# Editing a minibinder against restriction endonuclease subunit S

The target is restriction endonuclease subunit S from Mycobacteriaceae, possibly a single domain of it.

Target sequence: MGKLKLFRGKVISKLDIAASPGAYPIYSSSVHNHGLFGTYGRYMFDEELITWSVDGGGHFFYRPRHKFSVTNVCGYMRVLSNSISVPFLAYQLQALHSQLHFDYTLKAHPSVIRGAYHVRLPAIGEQQAIATALGDIDTEIGALKTRLLKACAIKAGMMQQLLTGRTRLPVEAAS

Starting binder sequence: MSFLSFSDLLAIFGAFALLREGRRRKEPGSDSLLFSFFSKFGFKKKYIKKILEASSKSEEILKI

A model of the two together, with the target as the first chain:
Amino acid sequence: MGKLKLFRGKVISKLDIAASPGAYPIYSSSVHNHGLFGTYGRYMFDEELITWSVDGGGHFFYRPRHKFSVTNVCGYMRVLSNSISVPFLAYQLQALHSQLHFDYTLKAHPSVIRGAYHVRLPAIGEQQAIATALGDIDTEIGALKTRLLKACAIKAGMMQQLLTGRTRLPVEAAS
Amino acid sequence: MSFLSFSDLLAIFGAFALLREGRRRKEPGSDSLLFSFFSKFGFKKKYIKKILEASSKSEEILKI
Repeated sequence: MGKLKLFRGKVISKLDIAASPGAYPIYSSSVHNHGLFGTYGRYMFDEELITWSVDGGGHFFYRPRHKFSVTNVCGYMRVLSNSISVPFLAYQLQALHSQLHFDYTLKAHPSVIRGAYHVRLPAIGEQQAIATALGDIDTEIGALKTRLLKACAIKAGMMQQLLTGRTRLPVEAAS
Repeated sequence: MSFLSFSDLLAIFGAFALLREGRRRKEPGSDSLLFSFFSKFGFKKKYIKKILEASSKSEEILKI
């Protein structure tokens, strides 16, 4: 019985994006910014999926339910079993991916992914508990990174004020 | 989204597998050792307790 279905996305051109402006995410093969390529006014999915980079890495991403699209260089996995937690599976695939170290010249087509991975599935309650714990750690790390970015921006602004203050205005400039 | 490194995730899933195996074999002290590991890794006590409560003795291996 097929519990997981693997597919590739479709071509989404710059013309397609320009013709339908909007805010729905488009994911592609980049590992940066969580795979976000852009946005536009159409969507392929409104469901919980796992996506992966087909070009050069095979990195897996958890996609909670939302309206989004994926390009032809992004794969997606649909989970068809109530006994499988989608976020748990995504975390395990990320861990397993680190062991395989795909050649960046080898595309991670659905058939390559099927041949590469065996997943270990405890009972659904344990999967859910593990995914919740990992999600909490990721949320905390994300919050810390946001605080760091804000602190860096404050520091940069303070340095700019100090440099500007060192360039004195003429004596009557206080008018 | 995941901020954990891939090697961290590999170590964490290895530890969960050891927890299941220790419970399957009814080894004393396995929960306590792994509780300490998970706590040091940054897991909050409430989540570690939920995993221990939900932990089973079995797993299914699924080829994708």

All structures here are modelled, so read every effect on binding as a prediction and not a measurement.

## Ala54Ser

Ala54Ser is predicted to be a strongly affinity-reducing change. Binder Ala54, in helix 3, rests against target Glu126, and with serine there the complex has no reliable model. A hydroxyl may be costly to bury, and serine suits helices less than alanine does, but the contacts don't explain so large a drop. The starting design remains the running best.

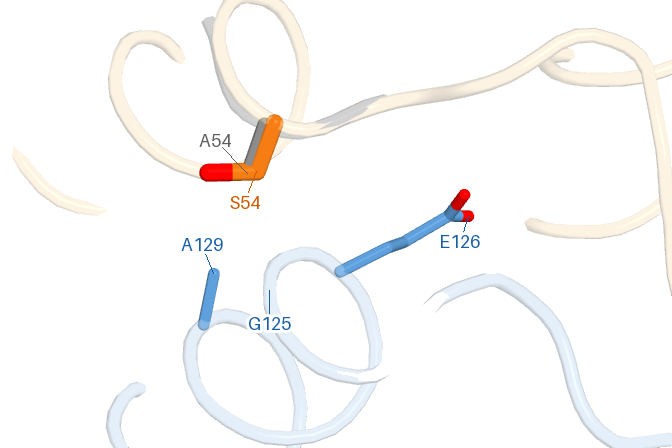
Ala54Ser, with the old side chain in gray, the new one in orange, and target Gly125, Glu126 and Ala129 in blue. Dashes in these pictures mark polar contacts in a single prediction; the discussion ignores those that don't recur across predictions.

## Lys44Met, Ser55Met and Glu60Asp

Set against the running best, the candidate with Lys44Met, Ser55Met and Glu60Asp is a weaker predicted binder. In the binder's loops, Met44 loses lysine's salt bridge to target Asp136, while Met55 reaches target Leu121 and Pro122. In the binder's strand, Glu60 has a salt bridge to target Lys3 and a backbone hydrogen bond to target Leu121. The shorter Asp60 instead bonds to target His118 and the Val119 backbone, and the binder sits differently. Disturbed strand pairing is a plausible cause, though no edit is isolated.

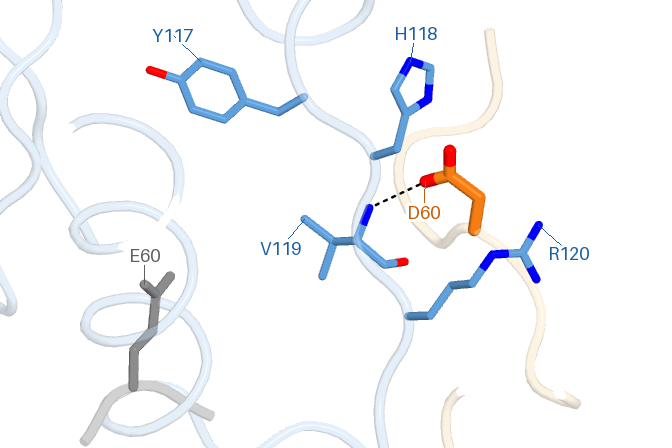
Glu60Asp near target Tyr117, His118, Val119 and Arg120, with the old binder overlaid on the new pose.

## Phe6Asn and Leu10Glu

With Phe6Asn and Leu10Glu, predicted association with the target is favored over the running best. Both positions lie in binder helix 1. Asn6 keeps phenylalanine's contacts with target Gln94 and Ser98 but gives up His59. Glu10 lies against target Gln99 as leucine does, and adds hydrogen bonds to it and to Ser98. Binder Phe13 also picks up target Ala95. Polar side chains may suit this polar patch, though either edit could be responsible. Both carry forward.

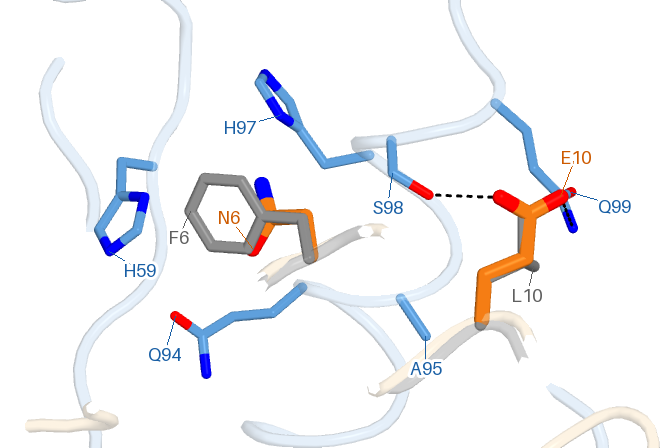
Phe6Asn and Leu10Glu beside target His59, Gln94, Ser98 and Gln99.

## Asn6Ala and Phe13Gly

Basically, Asn6Ala with Phe13Gly pushes predicted binding sharply downward, and no dependable pose emerges. In the running best, binder Phe13 reaches from helix 1 into a pocket formed by target Phe88, Tyr91, Gln92, Ala95 and Leu134. Glycine would empty that pocket and loosen the helix, which makes it my main suspect. Ala6 also removes an amide that sits against target Gln94 and Ser98.

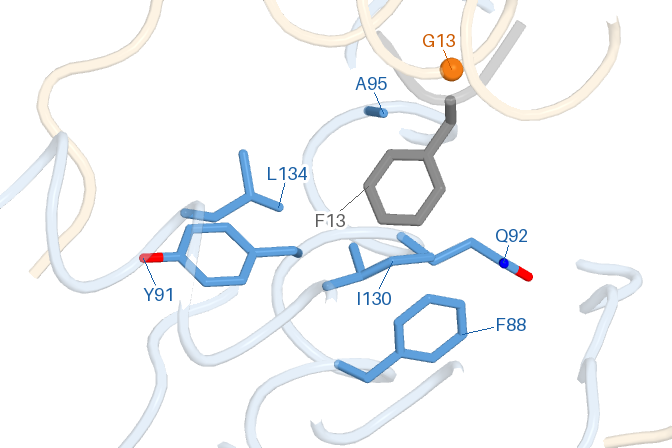
Phe13Gly among target Phe88, Tyr91, Gln92, Ala95 and Leu134.

## Asn6Met, Leu62Lys and Ile64Glu

Together, Asn6Met, Leu62Lys and Ile64Glu greatly reduce predicted affinity. Binder Leu62, in the strand, contacts target Leu4, Val119 and Leu121, and the binder's terminal Ile64 nestles among target residues including Leu4, Leu6, Leu93 and Val119. The candidate cannot be placed with confidence, probably because burying charges on such a greasy surface means stripping away their water. Met6, at the site facing target Gln94 and Ser98, may contribute too.

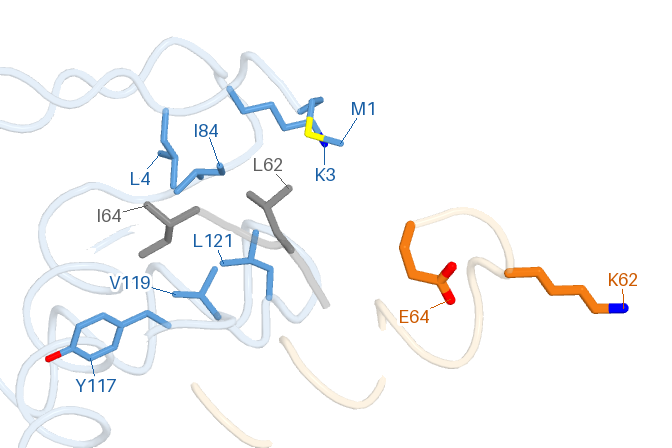
Leu62Lys and Ile64Glu near target Leu4, Tyr117, Val119 and Leu121, with the candidate overlaid on the earlier pose.

## Glu10Ile and Ser58Glu

The candidate with Glu10Ile and Ser58Glu is modelled as a stronger binder than the running best. Binder Ile10 gives up the hydrogen bonds to target Ser98 and Gln99 but still leans on Gln99, so those bonds appear dispensable. In the loop before the binder's strand, Ser58 only grazes target Pro122, and Glu58 only grazes Pro122 and Ala123. A hydrogen bond to target Glu126 moves from binder Ser56 to Ser55. None of this clearly explains the gain. Both edits carry forward.

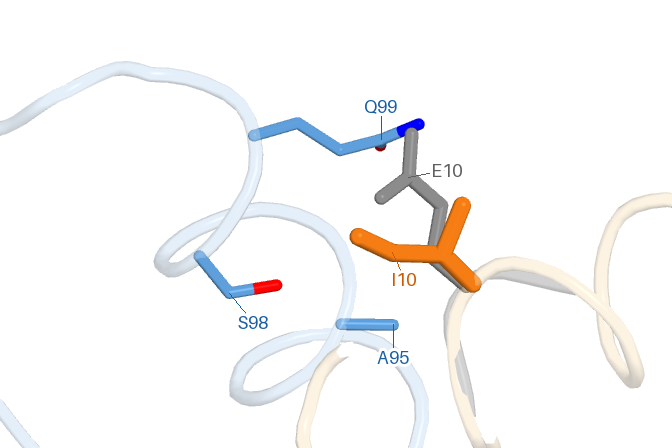
Glu10Ile beside target Ala95, Ser98 and Gln99.

## Ser2Arg and Arg20Tyr

For the binder carrying Ser2Arg and Arg20Tyr, predicted association is heavily disfavored relative to the running best. Binder Ser2, in the N-terminal loop, touches target Tyr91 and hydrogen-bonds to Asp138. Binder Arg20, in helix 1, lies against target Pro122 and forms a salt bridge with Glu126. Tyrosine cannot replace that charge, and arginine may crowd position 2, but the candidate has no trustworthy model to check either idea against.

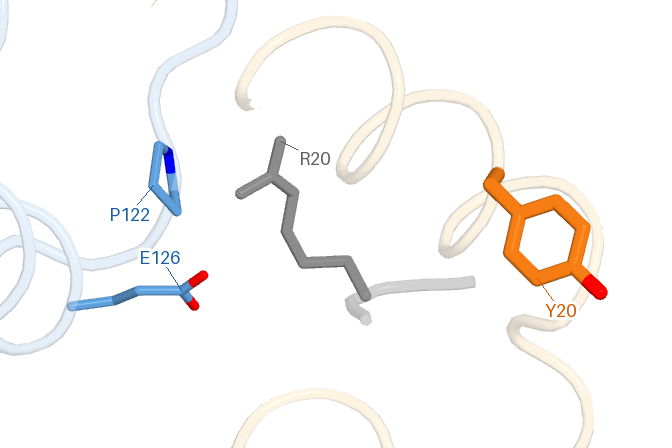
Arg20Tyr near target Pro122 and Glu126, with the candidate overlaid on the earlier pose.

## Phe13Tyr and Phe16Asn

Phe13Tyr with Phe16Asn drives computed binding far downward, leaving the pose uncertain. Both edits add polarity to the hydrophobic face of binder helix 1. Tyr13 would bring a hydroxyl into the pocket lined by target Phe88, Tyr91 and Leu134, while Asn16 would replace the ring covering target Ile130 with an amide. Either could bury a polar group without a partner.

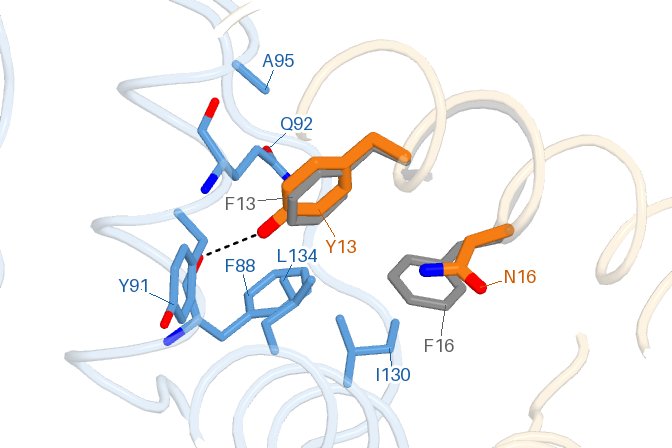
Phe13Tyr and Phe16Asn with target Phe88, Tyr91, Ile130 and Leu134.

## Ser2Gly and Ile64Asp

Ser2Gly plus Ile64Asp is expected to be a strongly affinity-reducing change. Binder Gly2 still hydrogen-bonds to target Asp138, using its backbone. Asp64 has no lasting contact, whereas isoleucine sits against target Leu4, Leu6, Leu93 and Val119 and pairs with the Tyr117 backbone. The salt bridge from binder Glu59 to target Arg120 goes too, as does the bond from binder Ser55 to target Glu126. My reading is that the tail loses a hydrophobic anchor, although Gly2 may share the blame.

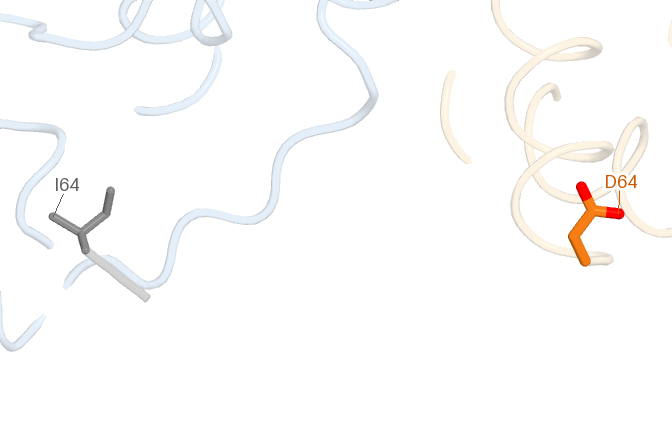
Ile64Asp, with the old binder overlaid on the new pose and no target residue near enough to draw.

## Leu4Ala, Lys50Tyr and Leu62Phe

Against the running best, the candidate with Leu4Ala, Lys50Tyr and Leu62Phe is a much weaker predicted binder, with no settled pose. Binder Leu4, in the N-terminal loop, covers target Ile137, Asp138 and Ile141, and alanine would cover less. Phe62 may be too bulky for leucine's place among target Leu4, Val119 and Leu121. Binder Lys50, in helix 3, merely brushes target Ala129, so its edit seems the least likely cause.

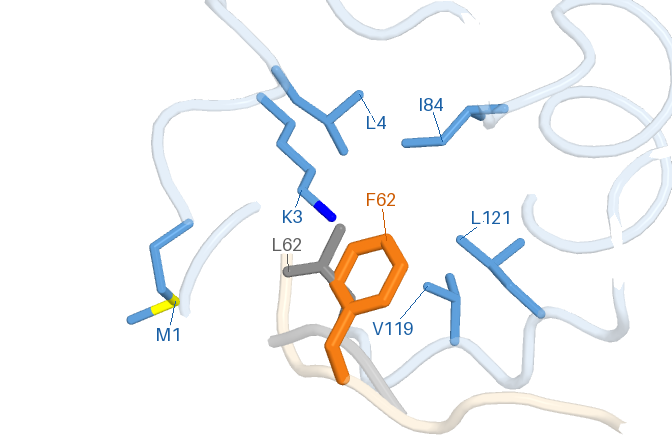
Leu62Phe among target Lys3, Leu4, Ile84, Val119 and Leu121.

## Ile10Leu, Phe13Met and Ile61Tyr

With Ile10Leu, Phe13Met and Ile61Tyr, modelled association is disfavored relative to the running best. Binder Leu10 and Met13 both reach target Ala95, but Met13 lacks the ring's contacts with target Tyr91 and Leu134. In the strand, binder Tyr61 hydrogen-bonds to target His118 and lets go of Arg120. Binder Glu59 also loses its salt bridge, and binder Ile64 its backbone bond to target Tyr117. A less well filled pocket or a looser strand could account for the decline.

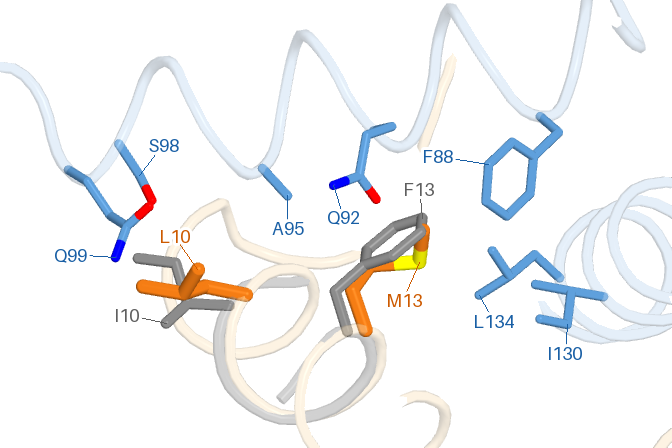
Phe13Met and Ile10Leu with target Phe88, Gln92, Ala95, Gln99 and Leu134.

## Phe16Leu

Basically, Phe16Leu pushes predicted binding upward, and as a lone edit it earns the credit. Both side chains reach from binder helix 1 to target Ile130, and the only other difference is that binder Leu62 stops touching target Lys3. Leucine may fit more comfortably while keeping the site hydrophobic, though the contacts don't show why it wins. Leu16 carries forward.

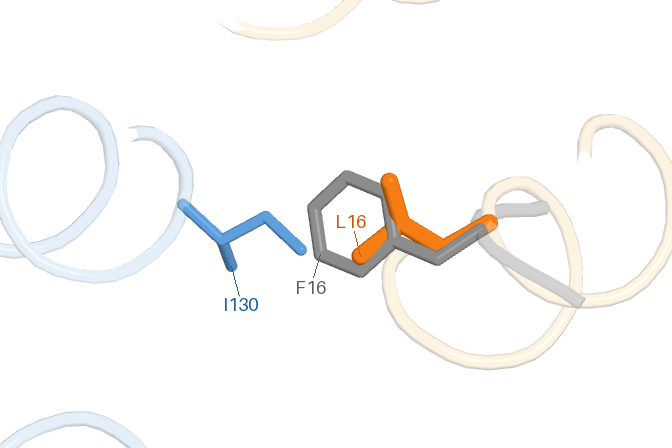
Phe16Leu beside target Ile130.

## Lys44Ser and Tyr47Asp

Lys44Ser with Tyr47Asp is predicted to be an affinity-neutral change. Binder Ser44 loses the salt bridge to target Asp136. In helix 3, binder Tyr47 spans target Thr132, Ala133 and Asp136, whereas Asp47 rests only on Ala133 and puts its negative charge near Asp136. That looks costly on paper, so I infer that this patch contributes little, perhaps because water screens the charges. The running best is unchanged.

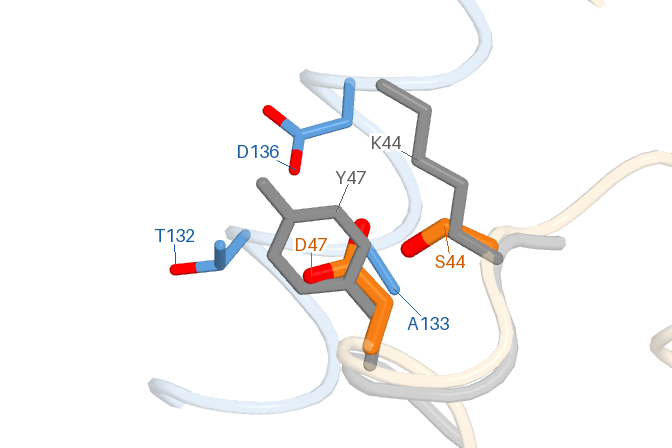
Tyr47Asp and Lys44Ser near target Thr132, Ala133 and Asp136.

## Phe13Ser and Glu59Lys

The candidate with Phe13Ser and Glu59Lys is computed to be a far weaker binder than the running best, and it yields no convincing complex. A small, polar serine cannot fill the space binder Phe13 occupies between target Phe88, Tyr91 and Leu134. In the loop before the strand, binder Lys59 would turn a salt bridge with target Arg120 into repulsion. Either edit could do the damage.

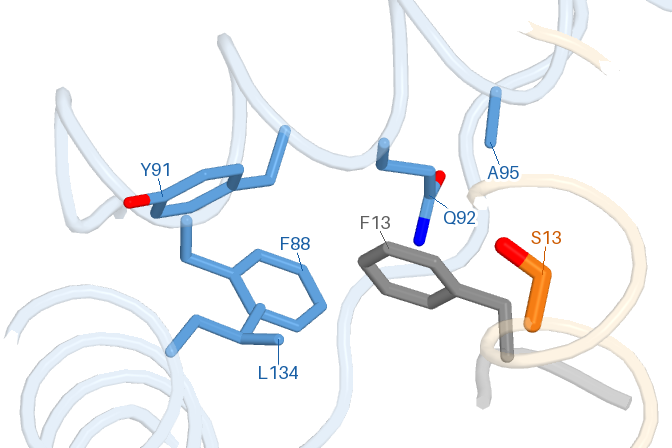
Phe13Ser among target Phe88, Tyr91, Gln92, Ala95 and Leu134, with the candidate overlaid on the earlier pose.

## Met1Glu and Gly42Arg

For the binder carrying Met1Glu and Gly42Arg, predicted association is disfavored relative to the running best. Binder Met1 only skims target Tyr62, Tyr91 and Asp138. Glu1 hydrogen-bonds to target His34, while binder Phe3 loses its contact with that histidine. Binder position 42 hardly reaches target Ile137 with either residue. The exchange at the histidine may be a poor trade, or the loop at position 42 may need glycine's flexibility.

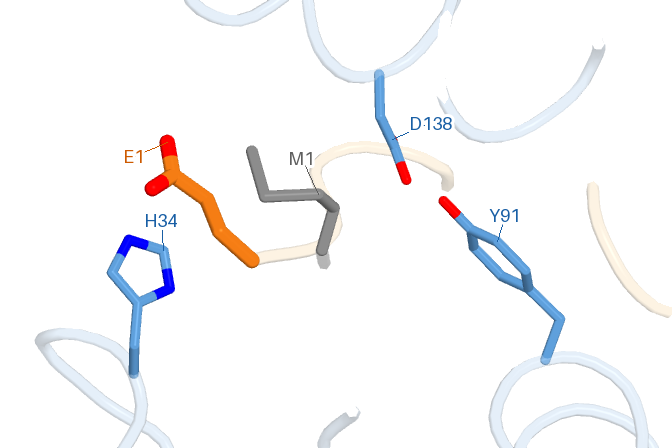
Met1Glu with target His34, Tyr91 and Asp138.

## Leu9Trp, Lys50Arg and Leu62Val

Leu9Trp, Lys50Arg and Leu62Val send predicted binding steeply downward. In helix 1, binder Trp9 trades target Gln94 for Tyr91. Nearby, binder Phe3 loses target His34 and its backbone bond to Asp138, and binder Leu4 loses target Ile137, suggesting that the large ring displaces the N-terminal loop. Binder Val62 keeps its backbone bond to target Val119 but no longer packs against that residue or target Leu4. Binder Arg50 stays peripheral. Both ends of the binder may therefore suffer.

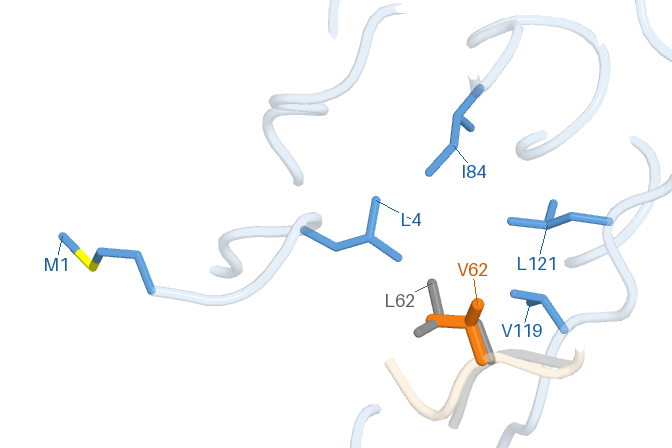
Leu62Val among target Leu4, Ile84, Val119 and Leu121.

## Ser2Lys and Glu60Gly

Ser2Lys with Glu60Gly amounts to a large reduction in predicted affinity. Binder Ser2 makes only glancing contacts in the running best, and Lys2 gains a backbone hydrogen bond to target His34. Binder Gly60 still pairs with target Leu121 but loses the salt bridge to target Lys3, and binder Leu62 stops packing against target Val119. Glycine probably costs both charge pairing and strand rigidity, though Lys2 is not ruled out.

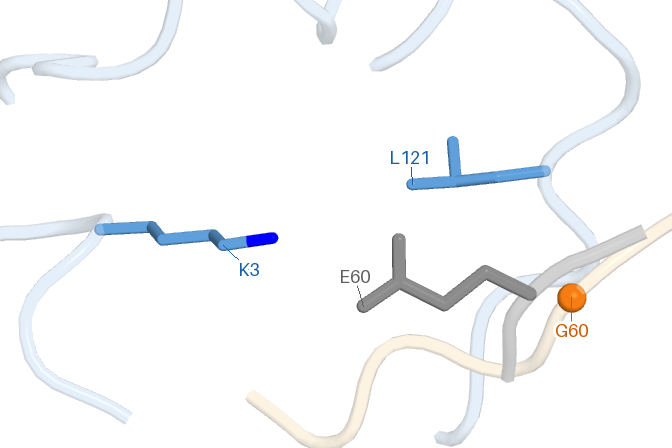
Glu60Gly beside target Lys3 and Leu121.

## Ile10Glu and Ser55Asp

Set against the running best, the candidate with Ile10Glu and Ser55Asp is a weaker predicted binder. Binder Glu10 keeps contact with target Gln99 and regains a hydrogen bond to Ser98. Binder Asn6 picks up target Gln94, and binder Ser56 bonds to target Glu126, so extra hydrogen bonds are no guarantee of a gain. Binder Asp55, like serine, only brushes Glu126, but may repel it. Isoleucine may also simply suit position 10 better.

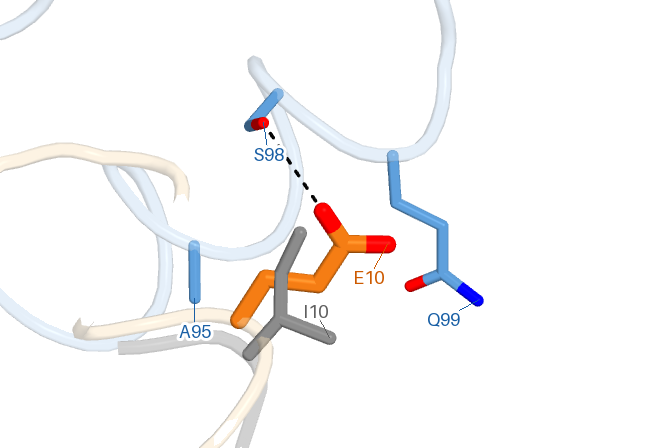
Ile10Glu beside target Ala95, Ser98 and Gln99.

## Ile12Val, Tyr47Glu and Glu53Lys

With Ile12Val, Tyr47Glu and Glu53Lys, predicted association is favored over the running best. In helix 1, binder Val12 keeps isoleucine's contact with target Leu134. Binder Glu47 gives up target Thr132 and sits near the like charge of Asp136, which loses its salt bridge with binder Lys44. Position 53, in binder helix 3, has no persistent target contact either way. Meanwhile, binder Phe41 gains target Ile137 and binder Leu62 regains target Lys3. Subtle repacking may help, but the edited residues' contacts don't explain the gain. All three edits are kept.

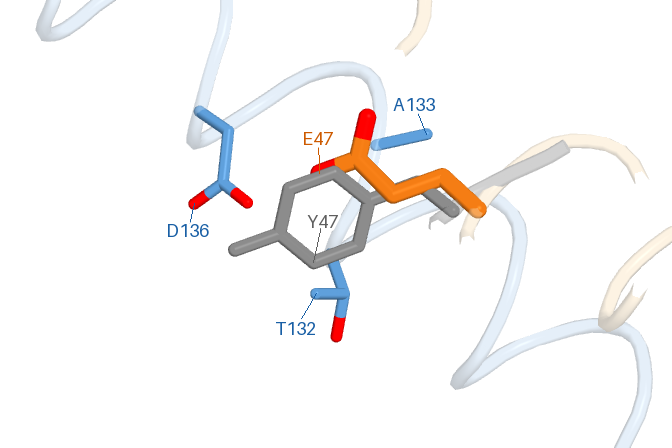
Tyr47Glu near target Thr132, Ala133 and Asp136.

## The overall best design

That candidate is the overall best, with much stronger predicted binding than the start and a confidently modelled interface. Relative to the start, it carries Phe6Asn, Leu10Ile, Ile12Val, Phe16Leu, Tyr47Glu, Glu53Lys and Ser58Glu.

Final binder sequence: MSFLSNSDLIAVFGALALLREGRRRKEPGSDSLLFSFFSKFGFKKKEIKKILKASSKEEEILKI

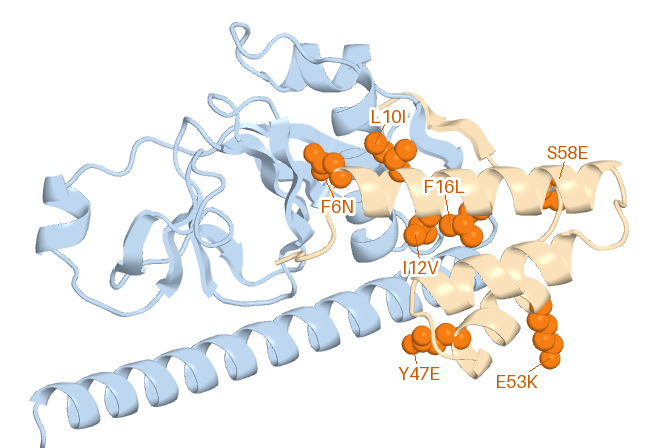
The whole final complex, with the target in pale blue, the binder in pale orange, and side chains that differ from the start as orange spheres.

## What this target wants from a binder

The predictions favor hydrophobic anchors in two regions. In binder helix 1, Phe13 fills the pocket at target Phe88, Tyr91 and Leu134, flanked by Leu9 and by Leu16, which outperforms phenylalanine against target Ile130. At the binder's C-terminus, the backbone pairs with target Tyr117, Val119 and Leu121, while Leu62 and Ile64 cover the surface around target Leu4.

Around those anchors, the favored designs keep salt bridges from binder Arg20, Glu59 and Glu60 to target Glu126, Arg120 and Lys3, respectively. They also keep alanine at binder position 54, and binder Ser2, Phe3 and Leu4 near target Asp138. Binder Asn6 and Ile10 suit the patch at target Gln94, Ser98 and Gln99. Binder positions 44 and 47 look tolerant, and their contacts with target Asp136 seem to matter little.

The predictions argue against replacing binder Phe13, making position 16 polar, charging 62 or 64, resizing Leu62, adding bulk at 9, shortening Glu60 or putting serine at 54. Only Ala54Ser and Phe16Leu are tested alone, so the other preferences are inferences from combined edits and modelled contacts.